# Fitting a nanobody to a phosphopantetheine-binding protein

A serine at the start of a helix is the landmark of this site on the target, a phosphopantetheine-binding protein from Actinomycetes.

Target sequence: MERQDLRSVVVAAVTDVLAEEPVDDDAADLREQGMTSVEMVSLLMALEDELGIAIPDDLLDPQNFASLERIVATVSPLVAR

Starting nanobody: QVQLVESGGGLVQPGGSLRLSCAASGIASSGNIMGWYRQAPGKQRELVARSGNPPSTRYADSVKGRFTISRDNDKSTVYLQMNSLKPEDTAVYYCNIILFYPGSWDSDVSWGQGTQVTVSS

Computed backbone of the complex, before any changes:
């Protein structure tokens, strides 16, 4: 999966969880856009389901899901097969 | 803060079944993930199964179809039903919980002390 295609999947998942599109700044902190603990769990599990991956326990850190760019960086190695 | 009490480990013959329980107290966040991990001697700890709140589940490939994670939110307890046990399932099984705190940029991870599962062959 190309990185731009992966980003589109991530944006769709975040949009669904937040019920609105994230701001057009991949470094922007999603927690400041209304992401709470419930949304963060929903996002993590949605990404695993949508991408067909299992995110390792050592990557289940809120910092890894704090922005679009962080999420893409976190899941990119997991989908490279 | 969160205290985890594990139970249900033991010795069982190949093909047998065990049910692990992990009761949590002091959960302060609606968004959390409870999971079961295992570690065999000389091996790295590996994910076995996890259950999210809101409801969702994930399994390691090696246990799919044999193990079932379930959750009783009223009792803050996660269960692992282990069927068709094999000698390679022998390990210390650990329960954990990951709490994501609303309004903060942090999480808290708590682990149980572990319970031994031995499948004799």
């Amino acid at each position: 999966m190309e990185r731009q295609d992966l980003r589109s999947v991530v944006v769709a998942a975040v949009t669904d969880v937040l019920a609105e599109e994230p701001v057009d700044d991949d470094a922007a902190d999603l927690r400041e856009q209304g992401m709470t603990s419930v949304e963060m769990v929903s996002l993590l599990m949605a990404l695993e389901d949508e991408l067909g991956i299992a995110i390792p326990d050592d990557l289940l850190d809120p910092q890894n899901f704090a922005s679009l760019e962080r999420i893409v960086a976190t899941v990119s190695p997991l989908v490279a097969r | 803060q969160v205290q985890l009490v594990e139970s249900g480990g033991g010795l069982v013959q190949p093909g047998g079944s065990l049910r692990l329980s992990c009761a949590a107290s002091g959960i302060a966040s609606s968004g959390n993930i409870m999971g079961w991990y295992r570690q065999a001697p000389g091996k790295q700890r590996e994910l076995v199964a996890r259950s999210g709140n809101p409801p969702s589940t994930r399994y390691a490939d090696s246990v799919k179809g044999r193990f079932t994670i379930s959750r009783d939110n009223d009792k803050s307890t996660v269960y692992l039903q282990m069927n068709s046990l094999k000698p390679e399932d022998t390990a210390v099984y650990y329960c954990n919980i990951i709490l994501f705190y609303p309004g903060s940029w942090d999480s808290d991870v708590s682990w149980g002390q572990g319970t031994q599962v031995t499948v004799s062959s």

Every structure and outcome here is computed, and none is measured. Numbering is sequential along each chain, not an antibody scheme. Substitutions are always in the nanobody, and each mutant is built on and compared with the incumbent, the best design so far.

## 1. Gly31Val, Gly52Tyr

In CDR1, the Gly31 backbone hydrogen-bonds to target Ser37. In CDR2, Gly52 grazes target Val41 and Met45. What happens when both acquire side chains?

Result: The mutant ranks better and becomes the incumbent. Val31 rests against target Ser37, while Tyr52 lies on target Met45 and hydrogen-bonds to Glu48. Both plausibly fill empty space along the helix, though their contributions cannot be separated.

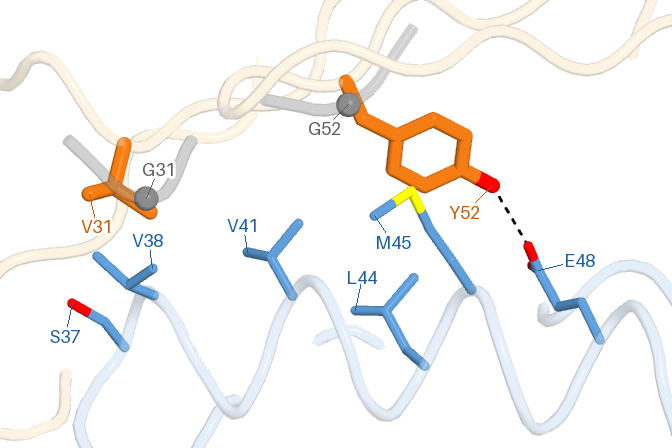
Gly31Val and Gly52Tyr near target Ser37, Met45 and Glu48, with old side chains gray, new ones orange and target residues blue. Dashes in these pictures mark polar contacts in a single prediction; the discussion ignores those that don't recur across predictions.

## 2. Ile98Val, Pro102Asp

In CDR3, Ile98 contacts target Asp57 and Leu60, and Pro102 brushes target Ser37. How does trimming one and making the other acidic fare?

Result: The pair is predicted to be advantageous and is kept. Val98 retains target Leu60. Asp102 meets target Thr36 and hydrogen-bonds to the backbone and side chain of Ser37. Carboxylates suit the free amides at a helix's start, which may explain the gain.

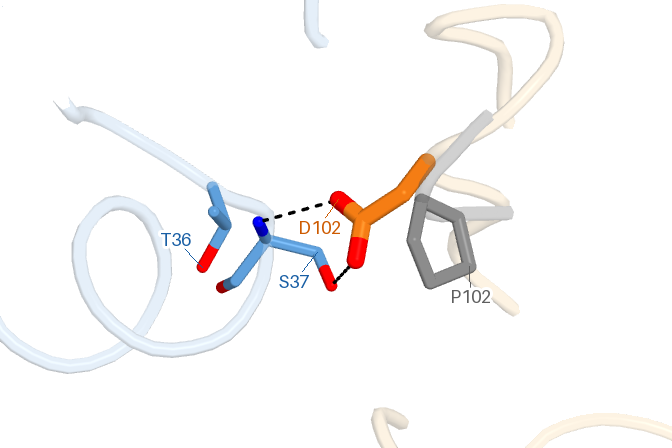
Pro102Asp beside target Thr36 and Ser37.

## 3. Val31Ile, Arg58Ser, Val109Ile

Val31 now touches target Ser37, Val38 and Val41. Arg58, in CDR2, forms salt bridges with target Glu48 and Asp49 and hydrogen-bonds to the Ile53 backbone. Val109, in CDR3, has no steady partner. What follows from enlarging the valines and removing the charge?

Result: The substitutions are predicted to be tolerated, but the incumbent stays. Ile31 keeps the same partners, Ser58 lets go, and Ile109 reaches target Asp57. Either the arginine is dispensable or new contacts offset its loss.

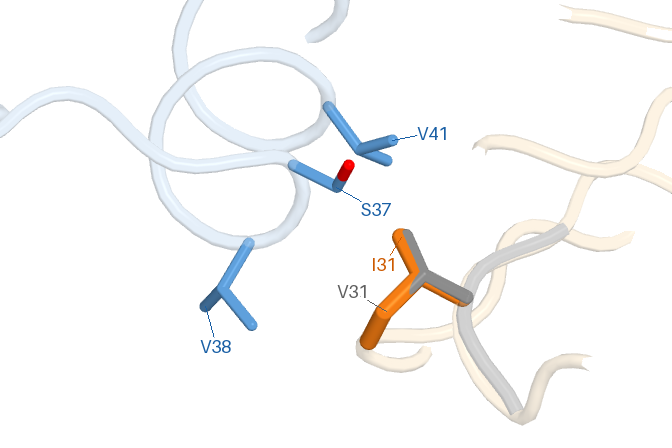
Val31Ile beside target Ser37, Val38 and Val41.

## 4. Trp105Lys, Asp106Asn

Trp105, in CDR3, spans target Arg31, Met35, Thr36, Ser37, Met40 and Pro62, with hydrogen bonds to Pro62 and Gln63. Asp106 sits near the like-charged target Asp61. How does a more positive loop compare?

Result: It ranks worse. Asn106 hydrogen-bonds to target Gln63, but Lys105 finds no lasting contact. Losing the broad indole probably outweighs any relief from repulsion.

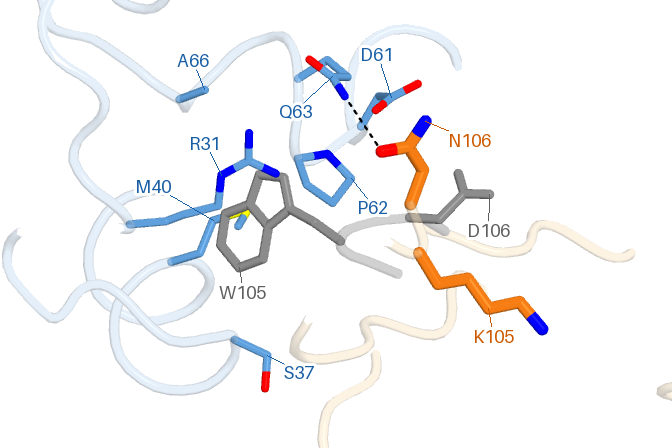
Trp105Lys and Asp106Asn among target Arg31, Met40, Asp61, Pro62 and Gln63.

## 5. Phe100Asn, Trp105Asn

Phe100, in CDR3, sits on target Met40, Val41, Leu60 and Pro62, sharing Met40 and Pro62 with the nanobody's Trp105. What do small amides do in place of these rings?

Result: Binding is predicted to be far weaker. Asn100 only skims target Pro62, Asn105 disengages, and the nanobody shifts. Asparagine seems too small and polar to cover this hydrophobic patch.

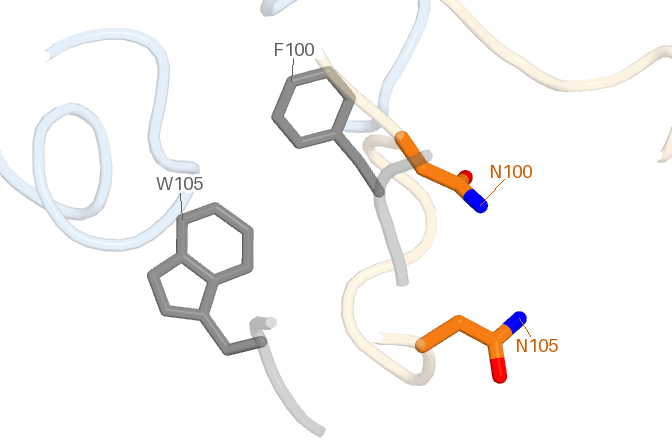
Phe100Asn and Trp105Asn, with the old binder laid onto the new pose.

## 6. Ile33Arg, Pro54Lys

Ile33, in CDR1, lightly touches target Leu44 and Leu60, while Pro54, in CDR2, rests on target Val41. How does this acidic target receive positive charges here?

Result: The pair is predicted to be damaging. Arg33 reaches target Asp57 and Lys54 grazes target Ser42 and Met45, but the pose moves and the nanobody's Arg50 loses its salt bridge to target Glu48. Long charged side chains may fit poorly over these nonpolar spots.

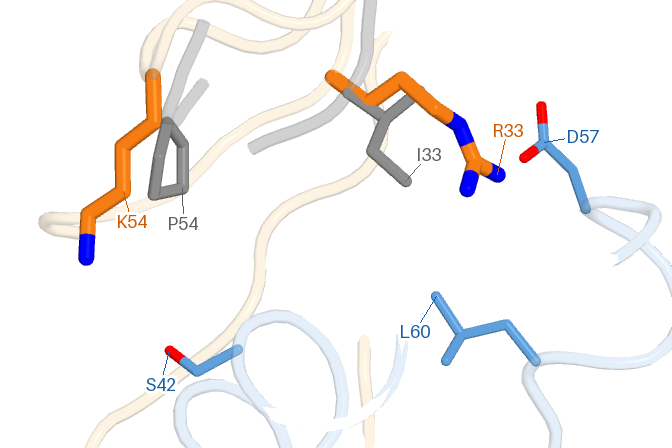
Ile33Arg and Pro54Lys near target Ser42, Asp57 and Leu60, with the old binder laid onto the new pose.

## 7. Arg58Ala, Ser107Asp

Arg58 pairs with target Glu48 and Asp49, and Ser107, in CDR3, lies against target Pro62. What comes of removing a base and adding an acid?

Result: The mutant ranks far worse and cannot be placed reliably on the target. Since losing Arg58 is tolerated in mutant 3, suspicion falls on Asp107, which target Asp61 might repel. Neither substitution is tested alone, however.

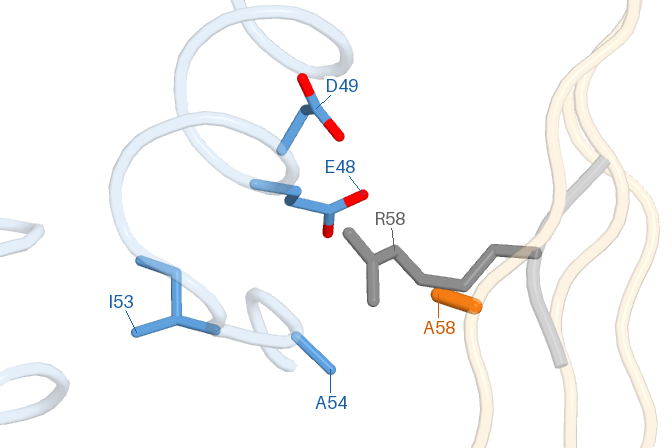
Arg58Ala with target Glu48, Asp49, Ile53 and Ala54.

## 8. Arg50His, Phe100Leu

Arg50, in CDR2, forms a salt bridge with target Glu48 and hydrogen-bonds to the Ile55 backbone. Phe100 covers target Met40, Val41, Leu60 and Pro62. How do smaller relatives perform?

Result: This mutant is predicted to bind far more weakly. His50 offers only a hydrogen bond to target Glu48. Leu100 touches target Ser37, Met40 and Pro62 but misses Val41 and Leu60. Shorter reach at either position could be responsible.

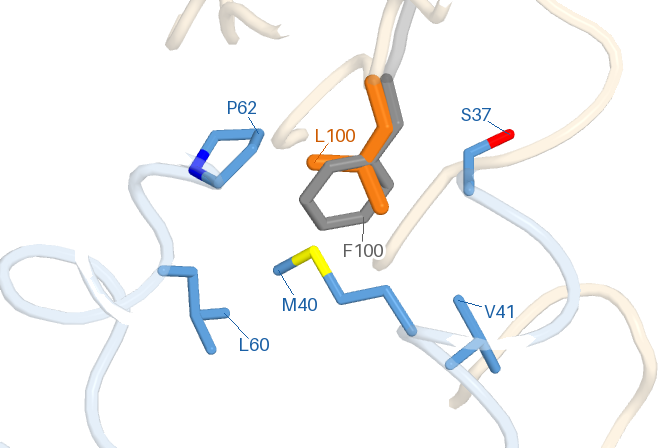
Phe100Leu among target Ser37, Met40, Val41, Leu60 and Pro62.

## 9. Tyr52Phe, Trp105Ile

Tyr52 lies on target Val41 and Met45 and hydrogen-bonds to Glu48, while Trp105 stretches between target Arg31 and Pro62. What if both become purely nonpolar?

Result: The design ranks worse. Phe52 keeps the packing without the hydrogen bond, and Ile105 contacts only target Gln63. Hydrophobicity alone apparently cannot replace the hydroxyl, the indole's shape, or both.

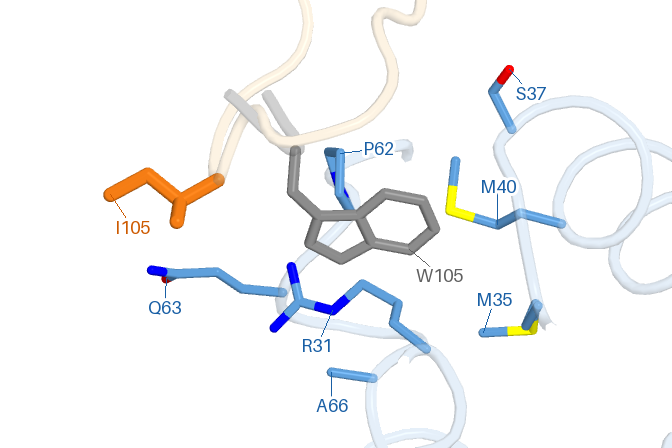
Trp105Ile among target Arg31, Met35, Met40, Pro62 and Gln63.

## 10. Asp102Val, Trp105Val, Ser107Leu

Asp102 hydrogen-bonds to target Ser37, Trp105 covers the patch around target Met40, and Ser107 touches target Pro62. How does a more aliphatic CDR3 fare?

Result: The change is predicted to be severely damaging. Leu107 reaches target Met40, Leu60 and Pro62, but Val102 meets only target Val38, and Val105 only target Arg31. The new packing probably cannot repay the lost ring and hydrogen bonds.

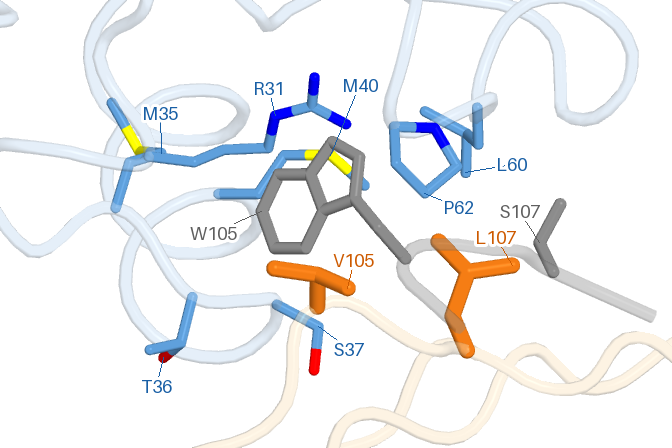
Trp105Val and Ser107Leu near target Arg31, Met40, Leu60 and Pro62.

## 11. Pro54Arg, Asp106Trp

Pro54 rests on target Val41, and Asp106 lies close to target Asp61. What does extra bulk do here?

Result: Weaker binding is predicted. Arg54 merely brushes target Val38 and Ser42, as Trp106 does target Pro62. Positions 31 and 54 of the nanobody both lose target Val41, so the bulk seems to cost packing while adding little.

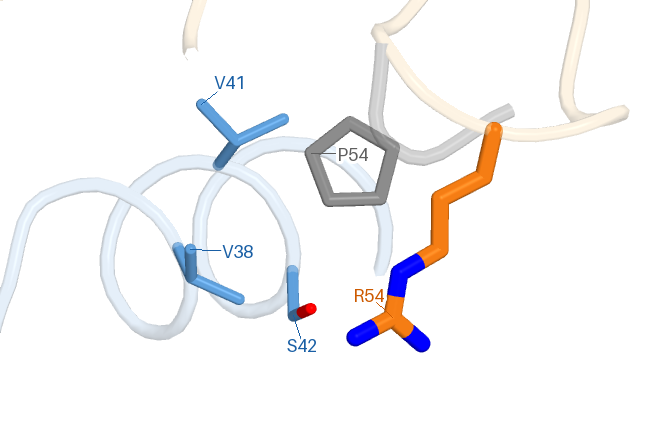
Pro54Arg near target Val38, Val41 and Ser42.

## 12. Ile33Ala, Arg50Thr, Tyr52Leu

Ile33 skims target Leu44 and Leu60, while Arg50 and Tyr52 both engage target Glu48. What happens when all three shrink?

Result: The mutant ranks far worse, and no dependable model of the complex emerges. Stripping these partners from target Glu48 is a plausible cause, but there are no contacts to confirm it.

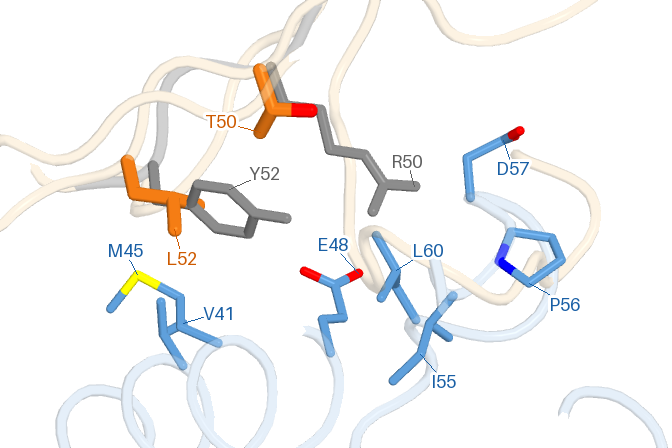
Arg50Thr and Tyr52Leu laid onto the earlier pose, near target Val41, Met45, Glu48 and Ile55.

## 13. Ser56Asn, Val109Thr

Ser56, in CDR2, touches target Met45, and Val109 has no regular partner. What do these modest changes bring?

Result: The mutant ranks better and replaces the incumbent. Asn56 still touches target Met45, and Thr109 stays unengaged. The nanobody's Asp106 no longer sits near target Asp61, but some packing on target Val41 disappears. The contacts do not clearly explain the gain.

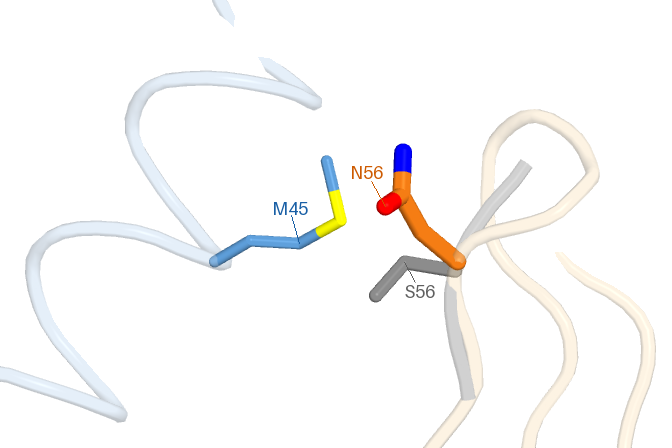
Ser56Asn beside target Met45.

## 14. Met34Trp, Ser104Asp, Asp106Ser

Met34 in CDR1 and Ser104 in CDR3 make no lasting target contact, and Asp106 now grazes target Pro62. Does adding a ring and relocating an acid matter?

Result: The ranking is about level, so the incumbent remains. Trp34 stays off the target, while Asp104 and Ser106 only brush target Gln63 and Pro62, respectively. Their peripheral placement may explain the tolerance.

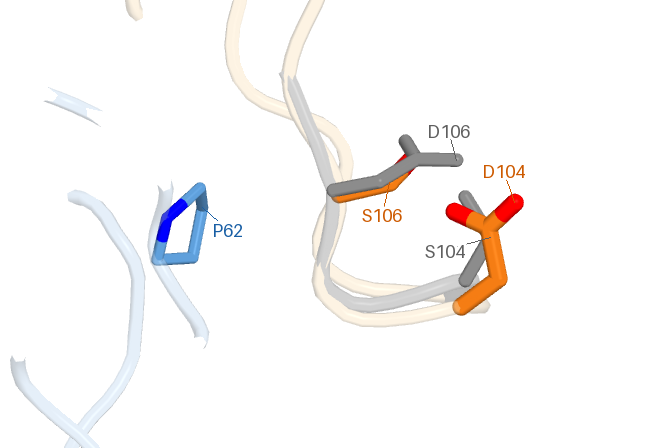
Ser104Asp and Asp106Ser near target Pro62.

## 15. Leu99Gln, Tyr101Phe, Asp106Ser

In CDR3, Leu99 has no steady partner, Tyr101 skims target Ser37, and Asp106 skims target Pro62. How does this combination compare?

Result: It is predicted to bind more tightly and is carried forward. The contacts are essentially unchanged and offer no explanation. An effect on the loop's shape or charge is possible, but no single substitution can claim the credit.

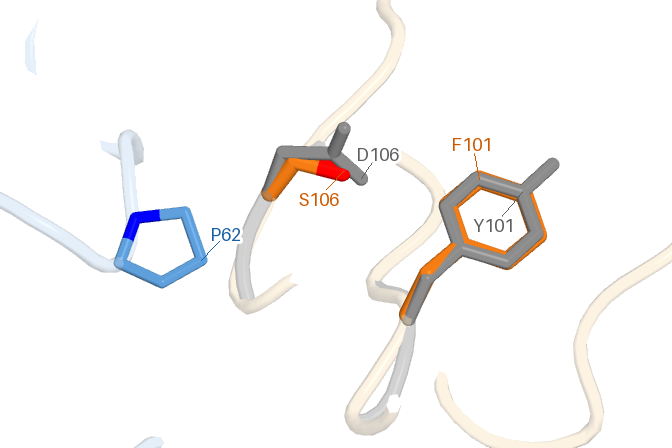
Tyr101Phe and Asp106Ser with target Pro62.

## 16. Pro54Glu, Gly103Ser

In this incumbent, neither Pro54 nor CDR3's Gly103 holds a target contact. What follows from making both polar?

Result: The mutant ranks about the same and is not adopted. Neither new residue engages the target, which is probably why little changes.

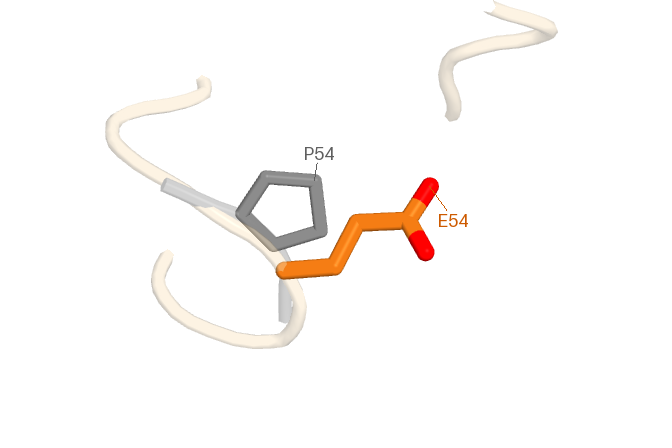
Pro54Glu in the nanobody.

## The final design

Mutant 15 is the overall best and ranks far better than the start, with a confidently predicted interface. It carries Gly31Val, Gly52Tyr, Ser56Asn, Ile98Val, Leu99Gln, Tyr101Phe, Pro102Asp, Asp106Ser and Val109Thr.

Final sequence: QVQLVESGGGLVQPGGSLRLSCAASGIASSVNIMGWYRQAPGKQRELVARSYNPPNTRYADSVKGRFTISRDNDKSTVYLQMNSLKPEDTAVYYCNIVQFFDGSWSSDTSWGQGTQVTVSS

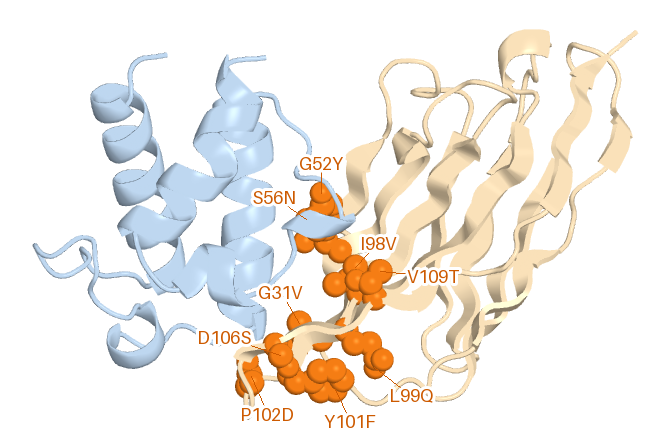
The final complex, with the target pale blue, the binder pale orange and side chains that differ from the start as orange spheres.

## What this target wants

The predictions favor large aromatics in CDR3: Phe100 over target Met40, Val41, Leu60 and Pro62, and Trp105 between target Arg31, Met35 and Pro62. They also favor Asp102 hydrogen-bonding to target Ser37, and a small polar Ser107 at the target's Leu60 backbone. In CDR2 they favor Arg50 and Tyr52 converging on target Glu48, with the tyrosine ring covering target Val41 and Met45. In CDR1, valine or isoleucine suits position 31.

Because substitutions come in groups, these preferences are inferences. The predictions argue against shrinking nanobody positions 50, 100 or 105, placing long cations at 33 or 54, or putting an acid at 107. Although the target is acidic, added positive charge does not appear to make up for lost packing.